# An antibody Fv against a Bacteroidota lipocalin-like protein, swap by swap

We start with an antibody Fv that lies across the strands of its target, a lipocalin-like domain-containing protein from Bacteroidota, and reaches the neighboring loops. Every structure and every effect on binding you'll meet here is predicted by computation, not measured.

The target: MNIKTLLLIGLLVTAFACHTDDDMLSDLEGTYVGIFEREGITSQVELDFDNGTYIGESDTDRFPAICHGTYNIANNSLHFENLCYWTADFDWTLILYNNWTFTLEDNVLILTNSIGDTYTLTKQ

The starting design: VH: QVQLQQSGPRLVRPSQTLSLTCAISGDSVSSSNSRWSWIRQSPSRGLEWLGRTNYLQQWRNYYAVSVKSRITVNPDTSRNQFTLQLNSVTPEDTALYYCARNNRGGRLSRYFDYWGQGTLVTVSS VL: QSALTQPASVSGSPGQSITISCTGTSSEVSYLAFLSWYQQHPDKAPKVLLYDVSKRASGVSSRFSGSKSGNTASLTISGLQAEDQADYHCSSWVYSTSYVFGGGTKLTVL

In silico complex, binder last:
């Protein structure tokens, strides 16, 4: 095995193991359906990601509160900016905003926030 | 090429059930990219969204608060159609009824791109 | 009264530009990001003209344009033509899976 062959194998391994934020953004894009859960209580959710914007809805009013906004990715975290107007008459921790840790494997997206809420969604 | 063809009775007596059918061609009632709505129009209330059905992992149904206690929207996959049932009608339910599609198209679009031809339903004795 | 308010009627002459307004009157509709415009000729179903405030539906003339400022969206029709005489409806999605429509505006071309 010559040095050129070793360099090619090394480049393929590093290229295969490297993901950029642009690659992660592209992999994320699409329509997702599934479940939001807080403390064992669930609702059905639809969530769409397209070019830095998201929109979604729940079968249960404001549980969670998604509406629409923008998103970006850094350090295995999704940052959401929620652009909808919200009145003060409900628990605002139910709004999809701020930082969520995420995994995306085999078309299954899992979002988790610091208080233990989860979205478990399947890409369509 | 999507077309929505409505059918159903045009005269319904008070207290009975209004029932309309919307047949779909060029799309599937069970398509995950489409949502299927009923909308009515009257001089006093203008256009009014009543409810919808759509398939996304399971059948989902959503109804306007004003009619939620009386309405059912049902898909029929074998005939590729969906129906409206509105129970206990009164003369206030007299309106021009439309079925309509909201197509997600790979995004969550929030407008109705195809409409049926309309059915004027009169509720009177 | 609808949560979206439109003038009852507007008029214009062929070749002129006219504007139809649609104002959100509640907190849930005042954002207007998902506002659509529909044209409805007599005895016909509505036909979508614009969605997401300013995006034209397929096959819609560039004479139709949309904008918003604050809680008011506007449909502008330039180069007014006789066939533009119709009713015009605005509509908005509201979170909780509801749709609301404005009361409609009758456009007369004189």

H: and L: mark the antibody's heavy and light chains, and target residues have no prefix. Numbering is sequential along each chain.

The site is acidic, and the heavy chain meets it with arginines: H:R35, H:R52, H:R104, H:R107 and H:R110 share out salt bridges to E46, D50 and E57. Among the charges lie nonpolar patches, with H:L56 resting on V33, and H:L108 and L:F34 on I55. Light-chain aromatics cover the loops around C67, L83 and W86. At each step we compare a variant with the parent, the best design so far.

## Step 1: L:F34G

The way I see it, L:F34G is a predicted loss for binding. In the parent, this CDR-L1 ring lies against I55 and H68. Glycine removes the whole side chain, and the variant has no reliable pose. I infer that it leaves the patch uncovered or loosens the loop. We keep the phenylalanine.

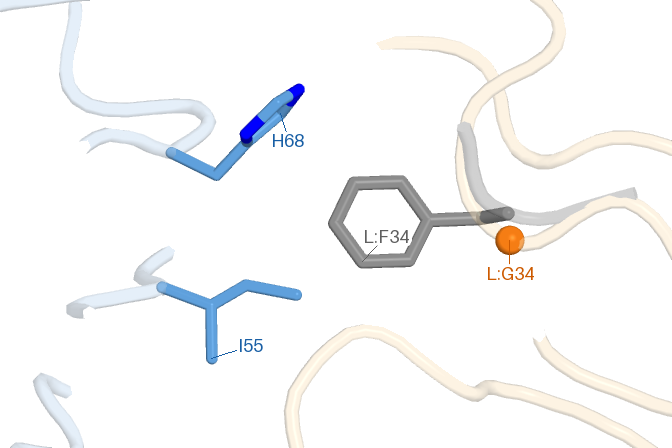
L:F34G is laid onto the parent's pose near I55 and H68, with the old side chain gray, the new residue orange and target residues blue. Dashes in these pictures mark polar contacts in a single prediction; some don't hold up in repeat predictions, and the text doesn't count them.

## Step 2: H:Q57W

The thing to know about H:Q57W is that it weakens the modelled interaction with the target. The glutamine, in CDR-H2, leans on V33. With tryptophan the antibody can't be placed with confidence, so I can only suggest that the large, rigid ring is hard to accommodate. The parent stays.

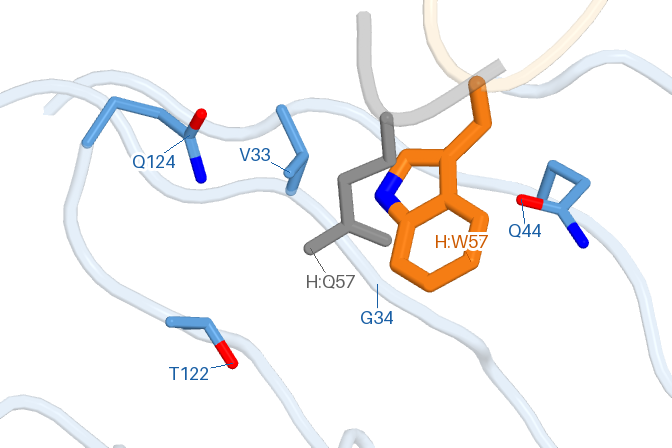
H:Q57W is shown with V33, Q44, T122 and Q124.

## Step 3: H:L56F

Assuming the binder acquires H:L56F, the complex is expected to be less stable. This CDR-H2 leucine fits against V33 and E46, whereas the phenylalanine variant yields no trustworthy pose. Both residues are hydrophobic, which points to size or shape as the trouble. Leucine remains.

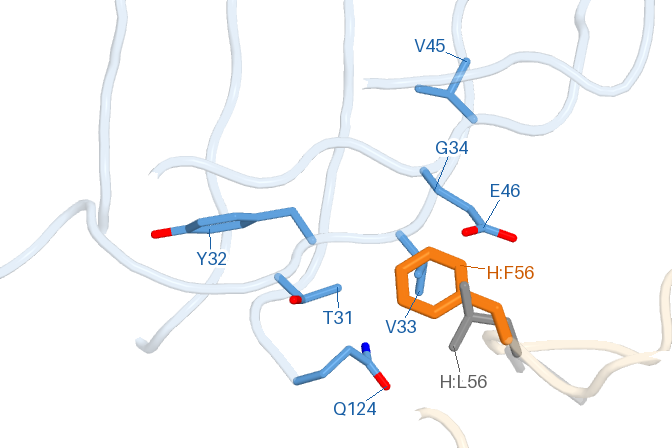
H:L56F is laid onto the parent's pose near T31, V33, E46 and Q124.

## Step 4: L:Y95H

For predicted binding, L:Y95H is about neutral. The CDR-L3 tyrosine touches R62, C67 and W86, while the smaller histidine only grazes D61. Elsewhere, H:R107 picks up E29 and G30, which may offset the lost packing. We carry on with tyrosine.

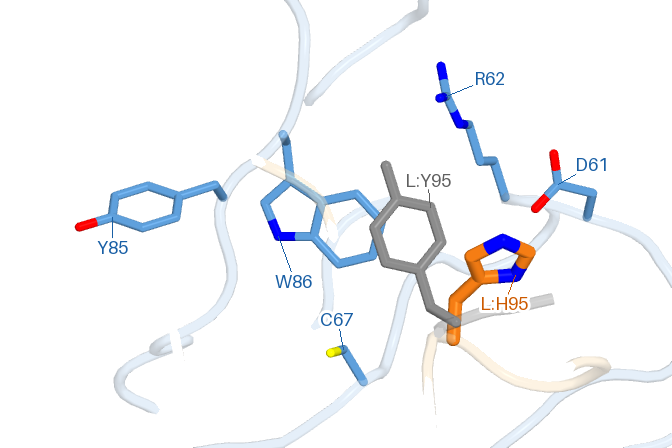
L:Y95H is shown with D61, R62, C67 and W86.

## Step 5: H:R60L

Computed against the parent, H:R60L comes out positive for binding. The CDR-H2 arginine merely brushes Q44, V45 and E46, but leucine settles onto V33 and Q44. Around it, H:R52 gains a salt bridge to E46, H:Y62 a hydrogen bond to E46, and H:L56 a contact with Q124, while H:Q57 leaves V33.

Even on an acidic surface, then, a side chain that covers a nonpolar spot seems worth more than a positive charge without a firm partner. This becomes the parent.

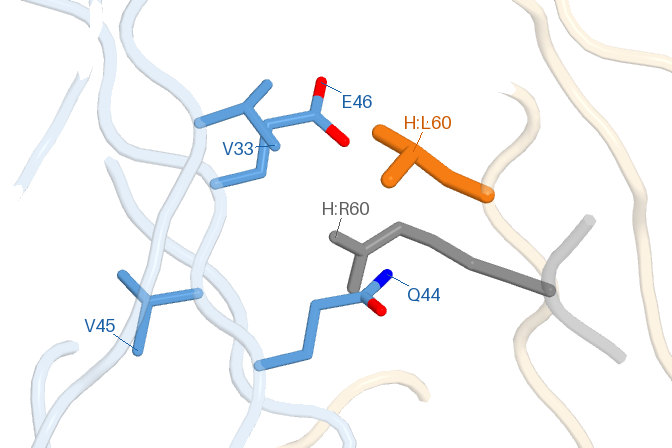
H:R60L is shown with V33, Q44, V45 and E46.

## Step 6: L:F34V

As I read the prediction, L:F34V is a non-event for binding. Valine hardly reaches I55 and H68, where the ring sits snugly. Meanwhile H:V65 gains D61 and L:Y95 loses C67. Set beside glycine, tried in an earlier parent, this suggests that a modest nonpolar side chain is enough. The parent is unchanged.

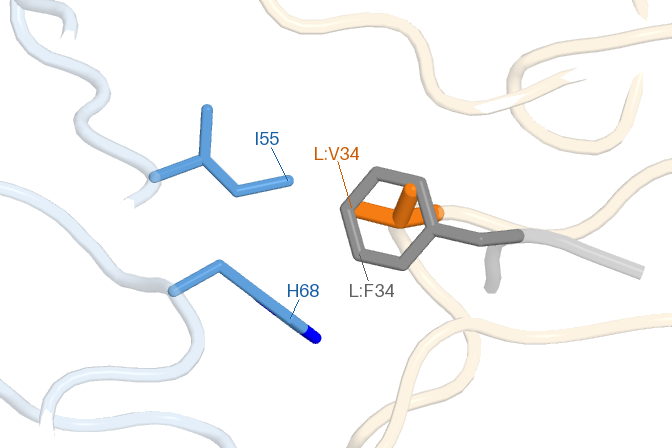
L:F34V is shown with I55 and H68.

## Step 7: H:L56D

What you should know about H:L56D is that it greatly weakens the predicted interaction. By now the leucine contacts T31, V33, E46 and Q124, and with aspartate no dependable pose emerges. The likely cost is twofold: nonpolar packing disappears, and a negative charge arrives beside E46. We hold on to leucine.

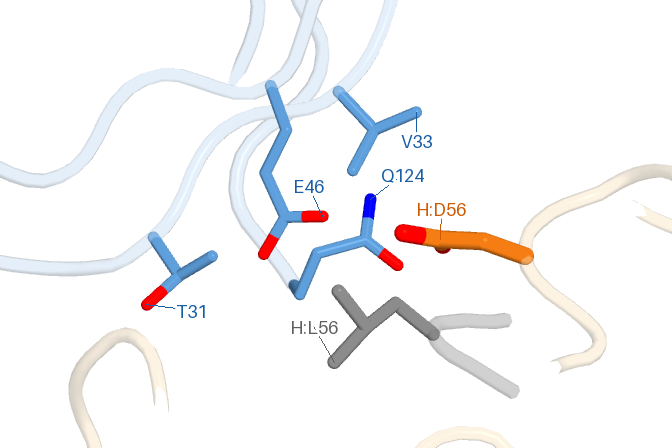
H:L56D is shown with T31, V33, E46 and Q124.

## Step 8: L:T97S

If the binder takes on L:T97S, the complex is predicted to be more stable. Threonine in CDR-L3 rests against E57 and S58. Serine keeps the E57 contact and hydrogen-bonds to the backbone of S58, perhaps because dropping the methyl lets the hydroxyl find a better angle. H:Q58 also gains V33, and H:L60 gains E46. We carry this swap forward.

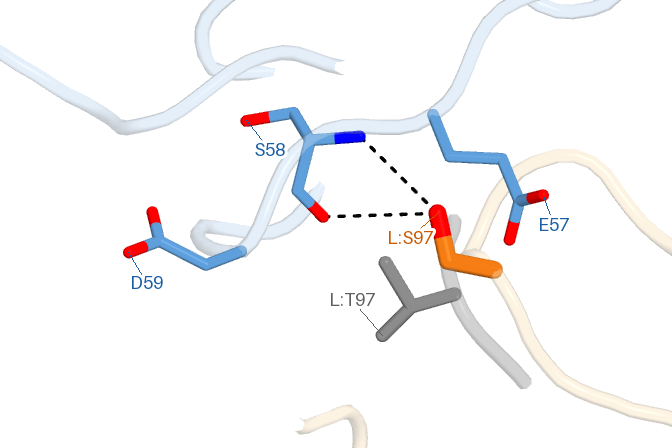
L:T97S is shown with E57, S58 and D59.

## Step 9: H:Q57S + H:G106N

For modelled binding, H:Q57S + H:G106N is beneficial. The glutamine lies against Q124 and makes a backbone hydrogen bond to it, while serine offers Q124 a hydrogen bond from a much shorter side chain. In CDR-H3, the glycine has no lasting contact, and asparagine just skims D50.

The light chain adds hydrogen bonds from L:S96 to D61 and from L:S97 to E57, though L:S30 loses Y85. The swaps arrive together, so I can't credit either alone. Both enter the parent.

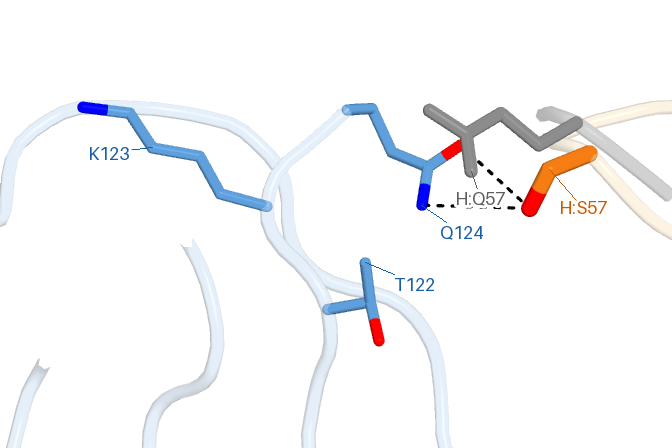
H:Q57S is shown with T122, K123 and Q124.

## Step 10: H:R52E

Compute H:R52E against the parent, and the outcome is roughly flat for binding. This CDR-H2 arginine bridges to E46 and E57, and glutamate replaces both bridges with a like charge near E57. Hydrogen bonds from H:Q58 to Q44 and from H:R104 to T31 also go. You'd expect a penalty, and the contacts don't explain its absence. Arginine stays.

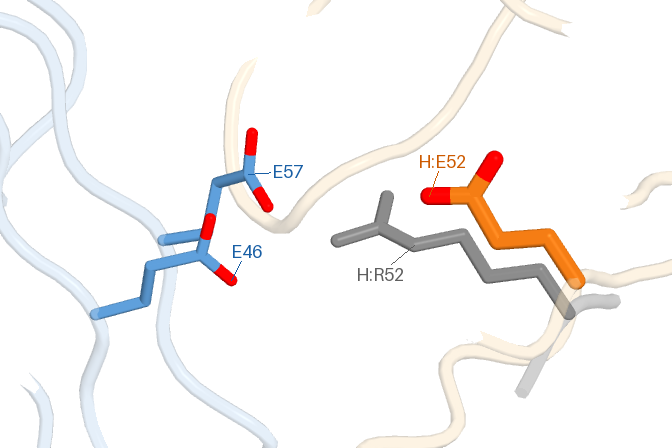
H:R52E is shown with E46 and E57.

## Step 11: H:S57L

The way I see it, H:S57L makes little difference to predicted binding. Leucine trades the serine's hydrogen bond to Q124 for a backbone one and nestles against V33, T122 and Q124, while H:S32 also reaches Q124. Small polar and flexible nonpolar residues both appear to fit here, though tryptophan apparently doesn't. We keep serine.

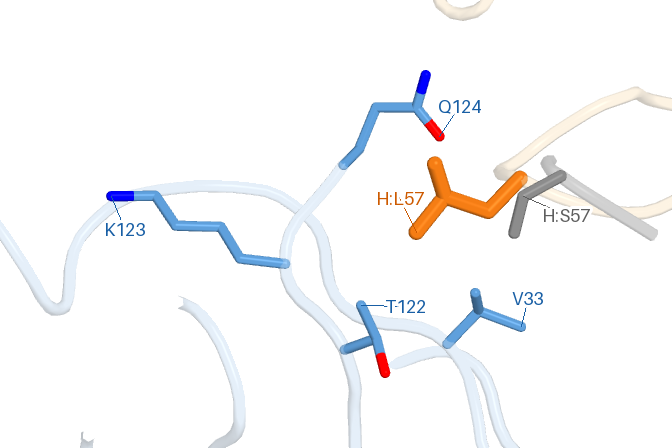
H:S57L is shown with V33, T122, K123 and Q124.

## Step 12: H:N54T

The point about H:N54T is that it leaves the computed interaction about as strong. The CDR-H2 asparagine hydrogen-bonds to E46, while threonine finds no regular partner. The bonds from H:Y62 to E46 and from L:S96 to D61 vanish too, possibly balanced by L:S30 meeting Y85 and L:W93 meeting G56. The swap isn't retained.

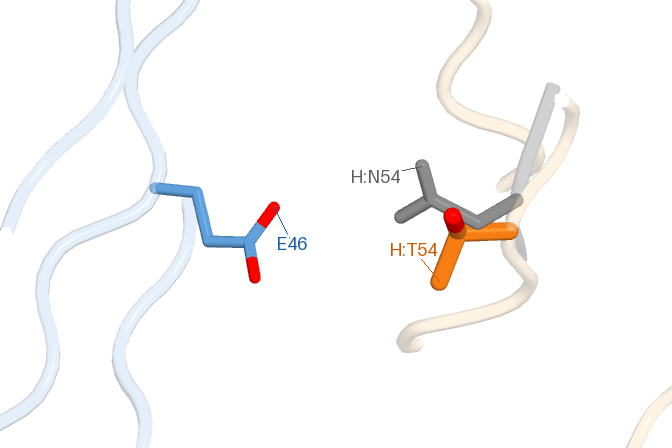
H:N54T is shown with E46.

## Step 13: H:R110L

Give the binder H:R110L, and the modelled complex becomes less stable. This CDR-H3 arginine does two jobs, pairing with D48 and E57 while lying along I55. Leucine keeps only a faint touch on I55.

Salt bridges from H:R52 to E46 and from H:R104 to D48 also disappear, and H:R107 shifts its packing from G30 to D50. I infer that both reach and charge matter here, and the arginine stays.

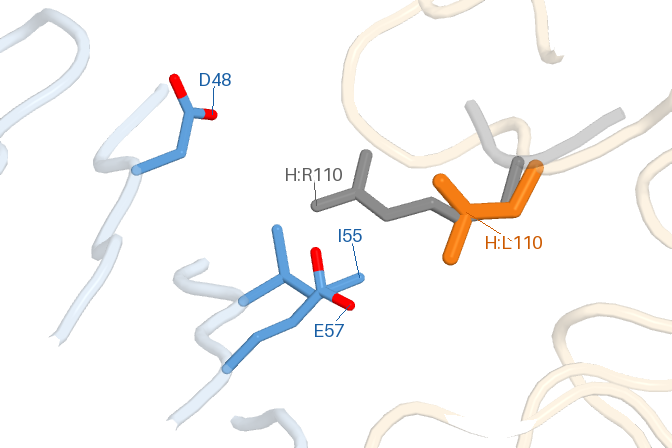
H:R110L is shown with D48, I55 and E57.

## Step 14: H:G105E

For binding to the target, H:G105E is predicted to be beneficial. Neither residue at this CDR-H3 position makes sustained contact with the target. L:S30 regains Y85, while H:Q58, L:S96 and L:S97 lose hydrogen bonds to Q44, D61 and E57, respectively. These contacts don't account for the gain, though replacing glycine might steady the loop. This is our new parent.

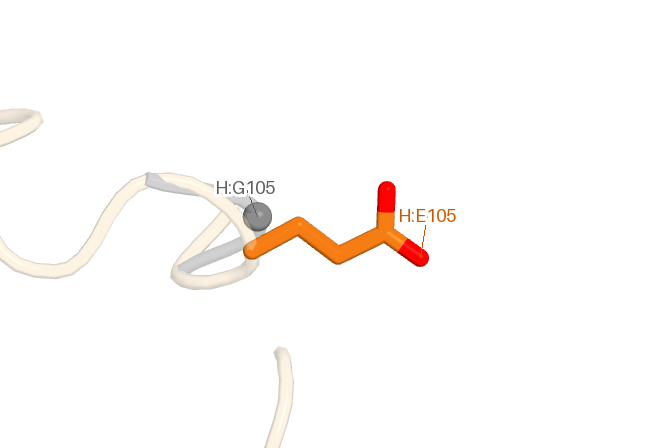
H:G105E is shown, with no target residue close enough to draw.

## Step 15: H:L108F

Set against the parent, H:L108F computes as positive for binding. The CDR-H3 leucine covers D50, T53 and I55. Phenylalanine keeps those and extends to Y54 and H68, so a broad, flat ring seems to suit this stretch of strands.

L:Y31 adds a hydrogen bond to H68 and a contact with C84, and H:R107 hydrogen-bonds to T31, although H:R110 gives up D48. We adopt the swap.

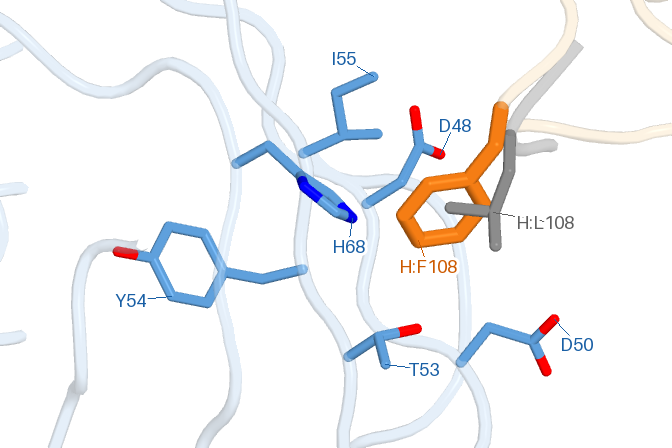
H:L108F is shown with D50, T53, Y54, I55 and H68.

## Step 16: H:R52T

To my eye, H:R52T is a predicted non-event for binding. Threonine drops the bridges to E46 and E57 and makes no consistent contact of its own. Other arginines may compensate: H:R104 pairs with E46, and H:R107 pairs with D48 and hydrogen-bonds to the backbone of F49. As with glutamate, this position's bridges look dispensable. The parent stands.

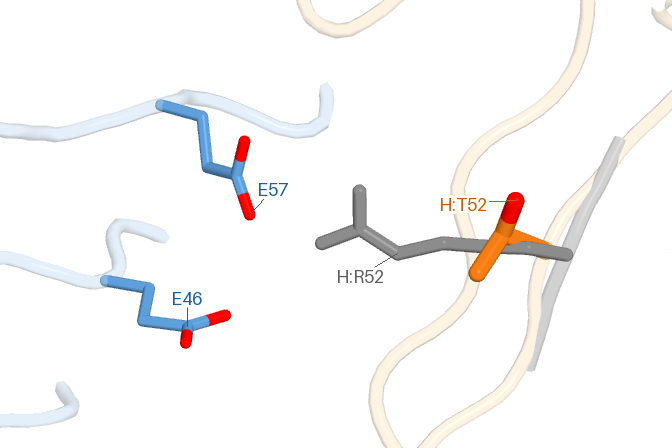
H:R52T is shown with E46 and E57.

## Step 17: H:F108T + L:Y31H

The thing to know about H:F108T + L:Y31H is that it weakens the predicted interaction. Of the phenylalanine's broad footprint, threonine retains only I55. In CDR-L1, tyrosine hydrogen-bonds to H68 and spans H68, L83, C84 and Y85, whereas histidine holds only Y85.

H:R107 loses its bond to T31 and gains a salt bridge to E29, and H:R110 regains D48. Lost packing around H68 probably outweighs those bridges, but we can't divide the blame between the swaps. Neither is kept.

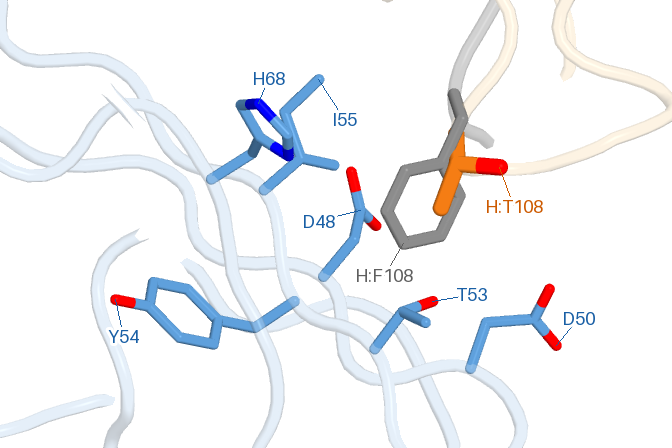
H:F108T is shown with D50, T53, Y54, I55 and H68.

## The final design and what the target wants

The best design overall comes from step 15. It carries H:Q57S + H:R60L + H:G105E + H:G106N + H:L108F + L:T97S, and its predicted binding is far better than the start's, with a confidently modelled interface.

The final design: VH: QVQLQQSGPRLVRPSQTLSLTCAISGDSVSSSNSRWSWIRQSPSRGLEWLGRTNYLSQWLNYYAVSVKSRITVNPDTSRNQFTLQLNSVTPEDTALYYCARNNRENRFSRYFDYWGQGTLVTVSS VL: QSALTQPASVSGSPGQSITISCTGTSSEVSYLAFLSWYQQHPDKAPKVLLYDVSKRASGVSSRFSGSKSGNTASLTISGLQAEDQADYHCSSWVYSSSYVFGGGTKLTVL

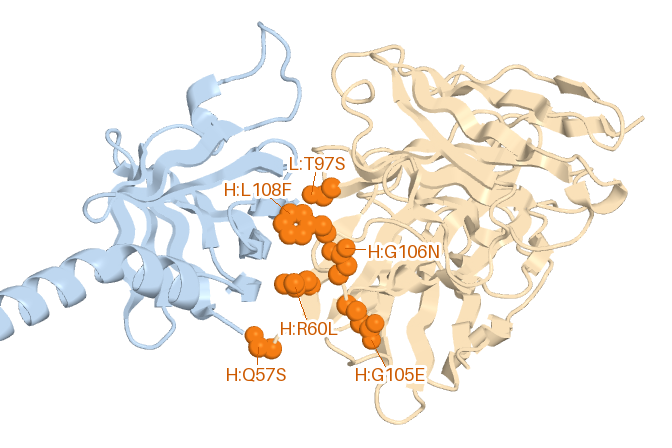
The whole final complex is shown with the target pale blue, the binder pale orange and the side chains that differ from the start as orange spheres.

So what do the predictions favor? Over V33, they favor leucines at H:56 and H:60. Around I55 and H68, they favor phenylalanine at H:108 and a nonpolar side chain at L:34, alongside L:Y31, which is never tested alone. At H:110 they favor arginine, lying over I55 and pairing with E57.

Among the smaller residues, serine is preferred at L:97, by the backbone of S58, while H:57 takes serine or leucine. Glutamate beats glycine at H:105 for reasons the contacts leave open.

The predictions argue against aspartate at H:56 above all, and also against phenylalanine there, tryptophan at H:57, glycine at L:34, leucine at H:110, and shrinking H:108 and L:31 together. And they don't reward positive charge everywhere on this acidic face: arginine earns its place at H:110, is replaceable at H:52, and is outdone by leucine at H:60.